Student: A tryptophan on one helix of this GNAT-family acetyltransferase meets several loops of a nanobody. Here are both chains.

Target: MPFMNITPLRPEHVEPLARALYLQWHDFAPWSSMDKIRAYYAECLNGENLPLAFAAVGKDGALLGSAALKRHDMEEFPQYEYWLGDVFVLPEHRGTGVGGLLIGHCLAAARQMRLPKLYLYTPDVQSVYEKYGWREIATCRHNGETVSVMELVLEGDGQSG

Starting nanobody: QVQLQESGGGLVQAGGSLRLSCAAAGRTSSINDMGWFRQAPGKEREFVGTMFLKTGSTYYADSVKGRFIISRDNAKNTVYLQMNSLKPEDTAVYYCAAESGPSGSSLQRIYWGQGTQVTVSS

Backbone model:
């Protein structure tokens, strides 16, 4: 297991993240242009408002992956405000636990921000998220795939809302 | 779920070539990339390269760039690793890996094959 930390996304992470996302996903509208990706992650750097992005960083500062807390990730569900999304691990770092650390950090951040609930969607890894307490609440077609929309309730830990 | 089966491993002299295949079965429509990792005795598993199936782009570890080429047969859900100019340090068990998940949203699941031995003799 390589040595790693999770930090807020920093300016030096934006270009390697954008290149990796574009290489894999440029047929998907959000990742279809280097300039769009750069602009999106530049907004994640402000530190005050969603979207907020986090980076997994190895020794010597190398980017390993990223995840984000964001608003309104699916147009089909405008009533669901807060989402975990943009979970991405660079290909060479997959299978090393980076994704789980990013998810855990995002959950801690969401609780610290006192978000009442956190949503996500996934076509295939529902069981991963069920271990954290997410439950499937809907299915729909999204970007050519059938996905589960999942909900995690955070208010049960003593928050008021 | 996805099952992966590697083939094509064997013994080859340094400077030689070898081609590995990886066939995918099961829910293959959800696979975003297919590629290769390798593990030498006593070392950590290391990334070799991958092909992103939606875009056709390839991505390689520095140690193999220019020597290894990933290609695919779309009709057979199969990717290939053409290994050229082989060196003794390429000796390892090679694992096919496939990753599934939604476009840019949530964590991706990785599936592993059983591995195929490649031995490069001097």

What holds them together?

Tutor: Every structure and binding effect here is a computer prediction, not a measurement. Numbering runs sequentially along each chain, without an antibody scheme. That tryptophan, target W25, touches all three of the binder's CDR loops. CDR2 also covers target L23 and P91, binder D33 and E99 pair with target R94, and CDR3 reaches target Y129.

Student: What does P102G+S103P do in CDR3?

Tutor: It outperforms the start by a wide margin in silico. Glycine gives up packing on target T122 and P123, while the new proline adds target W31 to serine's contacts with W25 and F28. A nonpolar ring plausibly suits this aromatic cluster, though the edits aren't tested separately. Both carry forward.

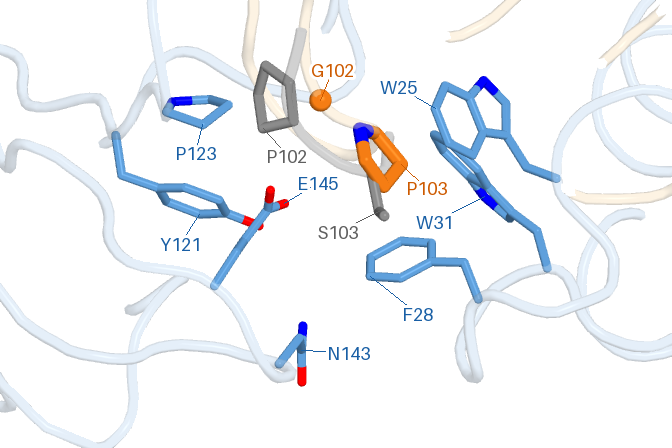
P102G+S103P near target W25, F28, W31 and P123, with old side chains gray, new ones orange and target residues blue. Dashes in these pictures mark polar contacts in a single prediction; the text follows the consensus of the predictions, so the two can differ.

Student: And S100N, in the same loop?

Tutor: That underperforms the best design so far in silico. Serine hydrogen-bonds to target D124, whereas asparagine only grazes D124 and V125. The short hydroxyl probably fits that bond better.

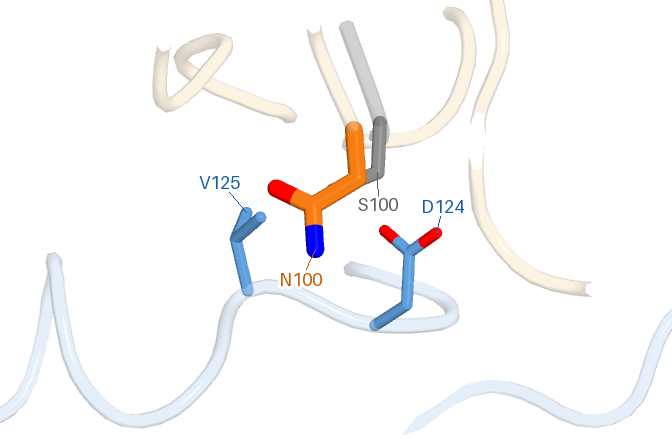
S100N beside target D124 and V125.

Student: How about S57G+S106T?

Tutor: It comes out about level in silico, so neither edit stays. In CDR2, glycine loses serine's packing and backbone hydrogen bond with target L23. In CDR3, threonine turns a light touch on target Y129 into packing. Loss and gain may cancel.

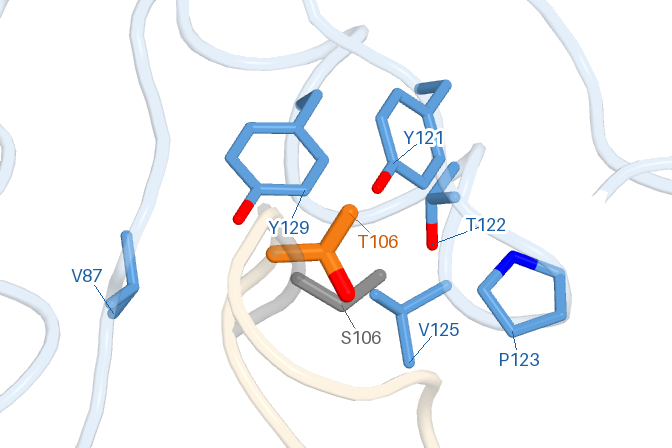
S106T near target Y121, T122 and Y129.

Student: What if CDR3 takes G101M?

Tutor: The mutant underperforms badly in silico. Glycine skims target W25 and P123, methionine merely skims W25 and V87, and binder P103 loses target W31. Perhaps the loop needs glycine's flexibility here.

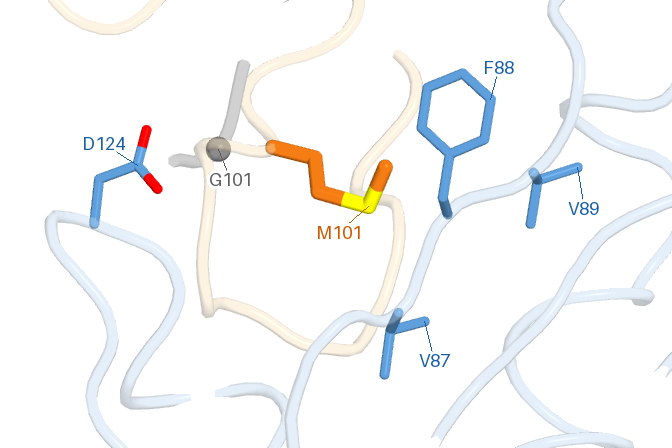
G101M near target V87, F88 and V89.

Student: And D33T+E99K, in CDR1 and CDR3?

Tutor: It underperforms severely in silico. Both acids formed salt bridges with target R94, and the mutant has no reliably predicted placement. Removing both and putting a positive charge near arginine is a likely cause.

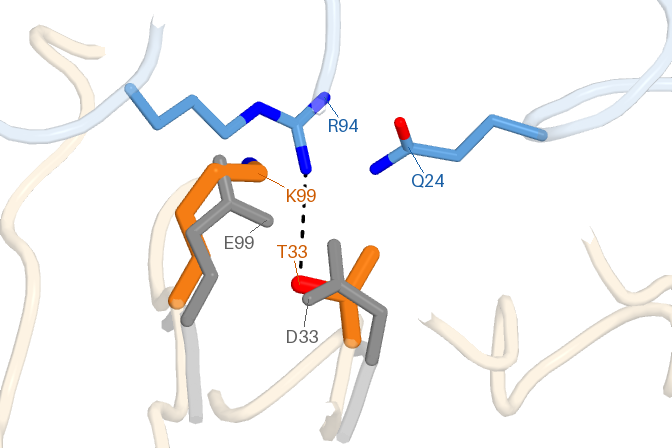
D33T+E99K with target Q24 and R94.

Student: What about F52L+S105D?

Tutor: In silico, it underperforms heavily. Leucine in CDR2 keeps phenylalanine's partners, target L23, Q24 and P91, but binder F47 loses P91 and binder T55 loses L23 and H26. In CDR3, aspartate trades target Y121 for hydrogen bonds to T122 and Y129, close to the like charge of D124. Either edit could be responsible.

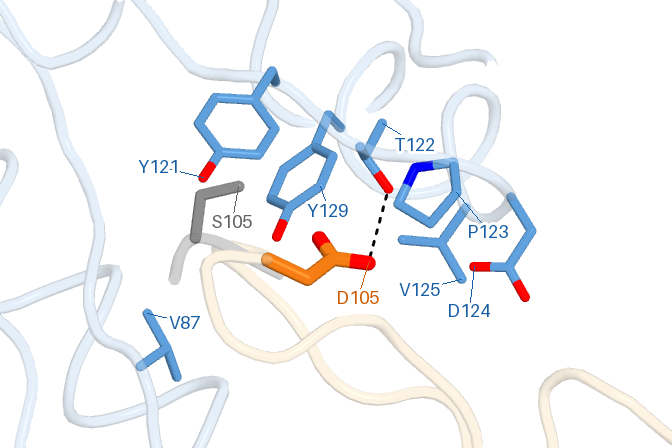
S105D near target Y121, T122, D124 and Y129.

Student: What comes of T55V in CDR2?

Tutor: It outperforms the best design so far in silico and carries forward. Threonine hydrogen-bonded to the backbone of target L23 and touched H26. Valine, similar in shape but nonpolar, rests against both H26 and D27. Packing seems worth more here than that bond.

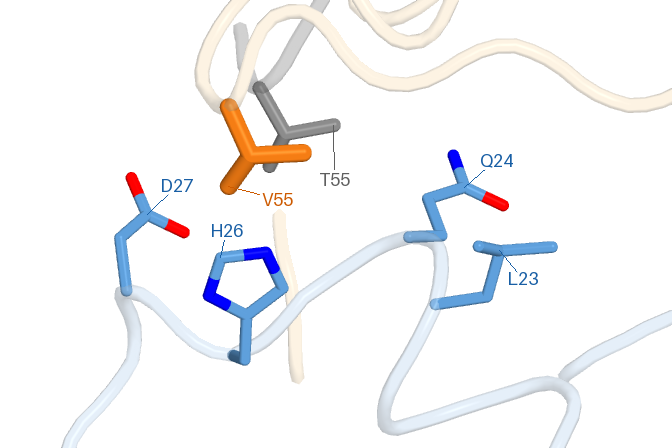
T55V beside target L23, H26 and D27.

Student: And F52L+E99D?

Tutor: It underperforms sharply in silico. Aspartate preserves the salt bridge to target R94, but leucine retains only target L23, dropping Q24 and P91. Binder F47 loses P91 too. I suspect the missing aromatic ring.

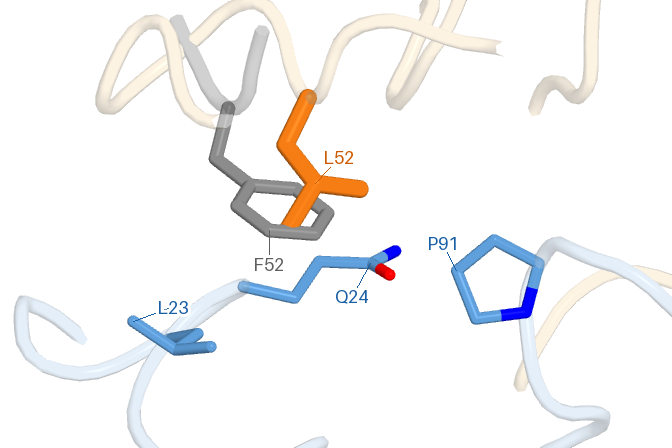
F52L near target L23, Q24 and P91.

Student: How does G102R+L107I fare in CDR3?

Tutor: This pair underperforms in silico. Arginine adds a salt bridge to target E145, which glycine hardly reached. Isoleucine gains target V125 but loses G99 and the backbone hydrogen bond to Y129. A new salt bridge doesn't guarantee better predicted binding.

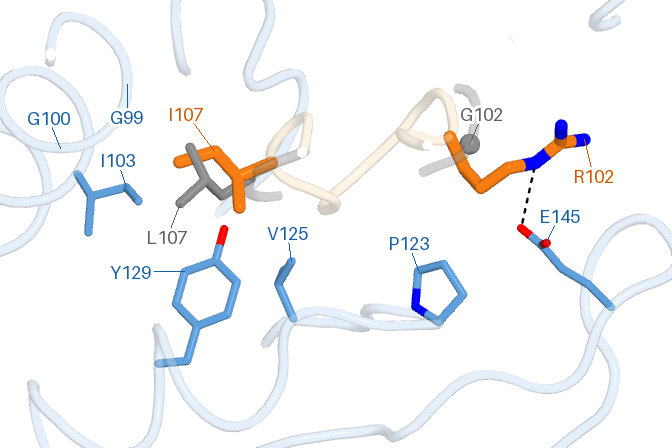
G102R+L107I near target G99, V125, Y129 and E145.

Student: What about E99D alone?

Tutor: It roughly ties the best design so far in silico and isn't kept. Either acid packs and pairs with target R94. That points to F52L as the main liability in F52L+E99D.

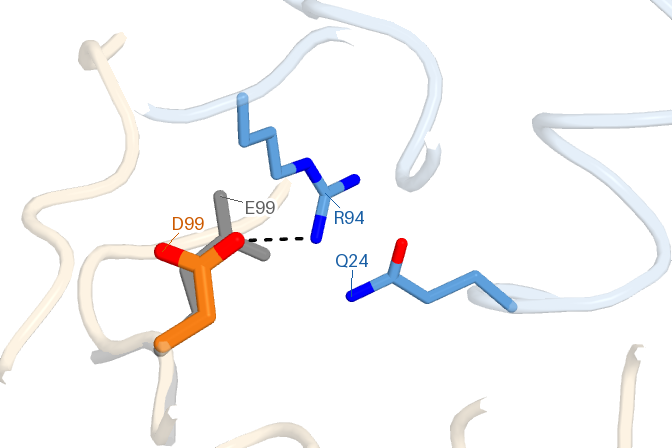
E99D with target Q24 and R94.

Student: And N32S+S105D?

Tutor: Little changes in silico, so both are set aside. In CDR1, serine touches target W25 as asparagine did. Aspartate shifts from target Y121 to T122 and P123, hydrogen-bonding to T122. Its apparent tolerance here again casts suspicion on F52L in their earlier pairing.

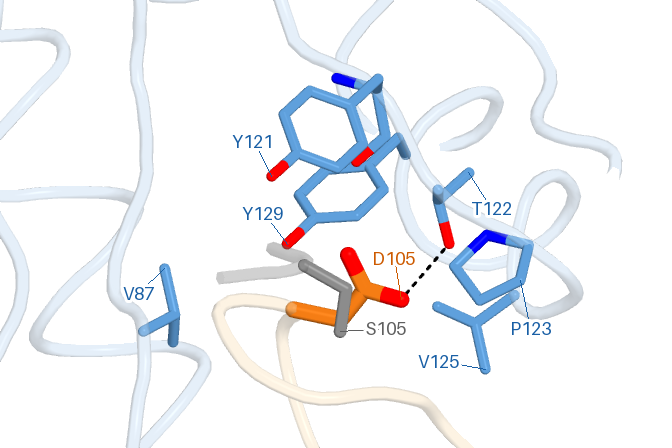
S105D near target Y121, T122 and P123.

Student: What happens with V55S+G104P?

Tutor: The mutant underperforms drastically in silico, with no dependable binding arrangement. Valine had packed on target H26 and D27, while the CDR3 glycine lay lightly against W31, D86 and Y121. Proline might crowd that space or distort the loop, but serine could contribute too.

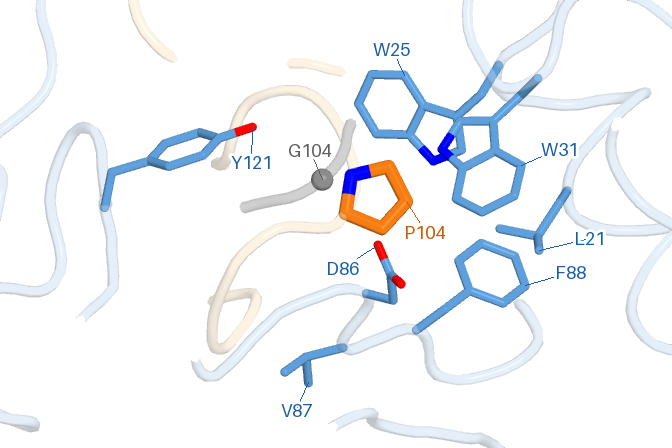
G104P among target W25, W31, D86 and Y121.

Student: How about F52Y+G102Y?

Tutor: It's essentially a draw in silico, and neither is adopted. Y52 keeps phenylalanine's contacts. Y102 fills far more space than glycine, packing on target Y121, P123, H142, E145 and V147 and hydrogen-bonding to H142 and N143. However, binder V55 loses target H26 and D27, possibly offsetting those gains.

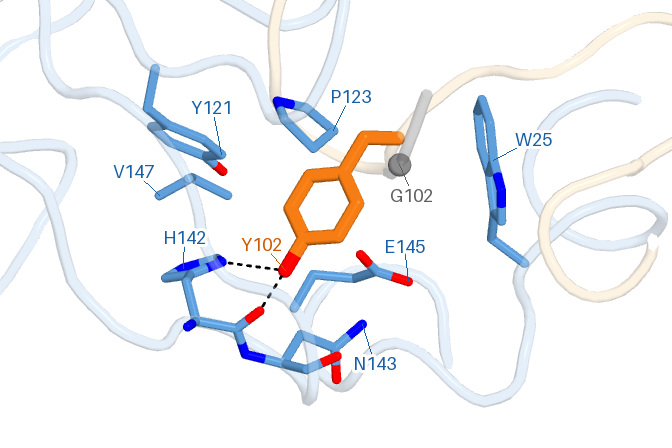
G102Y near target Y121, P123, H142 and E145.

Student: And K54R+E99T?

Tutor: That outperforms the best design so far in silico, and both edits stay. In CDR2, lysine only brushed target W25 and D27, whereas arginine packs on both and forms a salt bridge with D27. Threonine replaces the salt bridge to target R94 with a hydrogen bond, while binder D33 still supplies an acid. Arginine's broad, charged end may help, but neither edit is isolated.

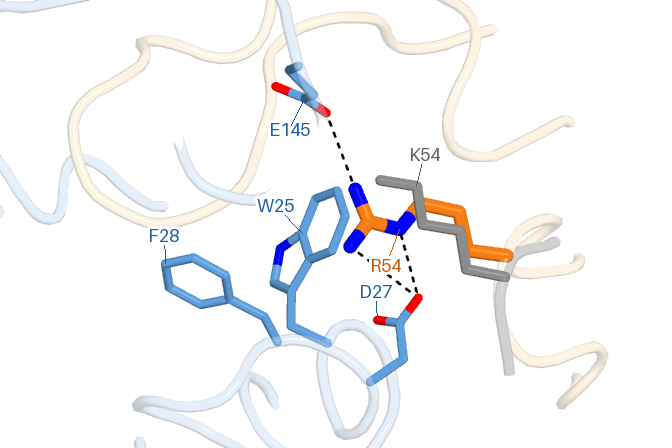
K54R beside target W25 and D27.

Student: What does F52D+L107I give?

Tutor: A mutant that underperforms greatly in silico. Aspartate abandons target L23 and P91 and scarcely reaches Q24, while binder Y59 also loses P91. Isoleucine keeps leucine's contacts and adds target V125 and V128. A charge facing the nonpolar patch is the likelier culprit.

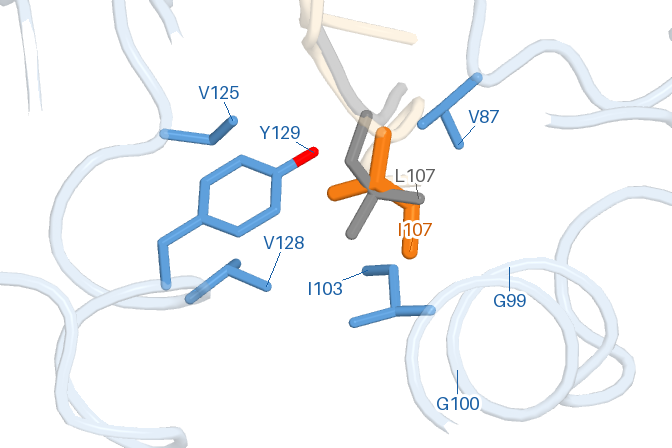
L107I among target V87, I103, V125, V128 and Y129.

Student: And V55S+T99E?

Tutor: It underperforms by a large margin in silico. Glutamate restores the salt bridge to target R94, but serine keeps only H26 of valine's two partners, and binder S57 loses its hydrogen bond to target L23. Since glutamate served in earlier leading designs, I suspect serine, though this pair can't prove it.

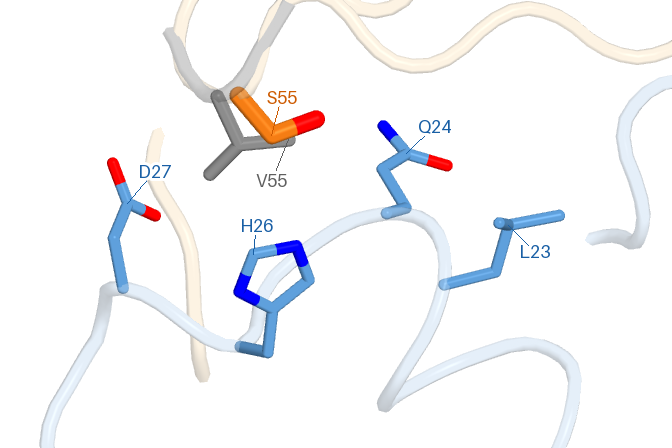
V55S beside target L23, H26 and D27.

Student: Which design is best overall?

Tutor: The one carrying K54R+T55V+E99T+P102G+S103P. It far outperforms the start in silico, with a confidently predicted interface.

Final nanobody: QVQLQESGGGLVQAGGSLRLSCAAAGRTSSINDMGWFRQAPGKEREFVGTMFLRVGSTYYADSVKGRFIISRDNAKNTVYLQMNSLKPEDTAVYYCAATSGGPGSSLQRIYWGQGTQVTVSS

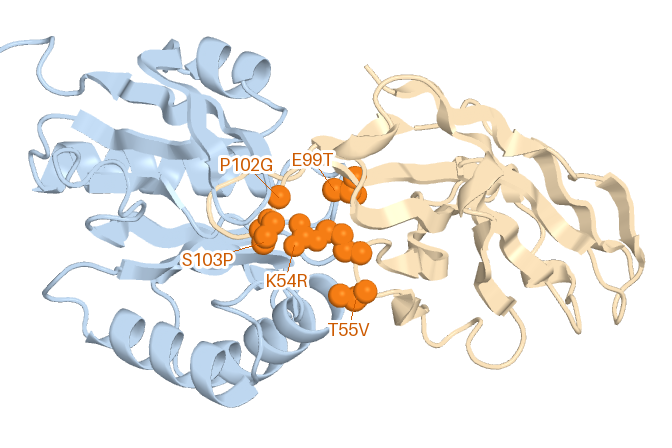
The final complex, with the target pale blue, the binder pale orange and side chains that differ from the start as orange spheres.

Student: So what does this target want from a binder?

Tutor: The predictions favor an aromatic ring at binder 52 over target L23 and P91, flanked by binder F47 and Y59. They favor valine at 55 against target H26 and D27, and, as parts of paired edits, arginine at 54 beside target D27 and proline at 103 against target W25, F28 and W31.

Target R94 is served by binder D33 plus an acid or threonine at 99. Binder S100 offers a small hydroxyl to target D124, and binder L107 supplies nonpolar bulk against target V87, I103 and Y129.

The predictions argue against leucine or aspartate at 52, asparagine at 100, methionine at 101, and stripping both acids from target R94 while adding lysine. Less certainly, they disfavor serine at 55 and proline at 104. Extra contacts in one loop may bring no predicted gain when another loop loses its own.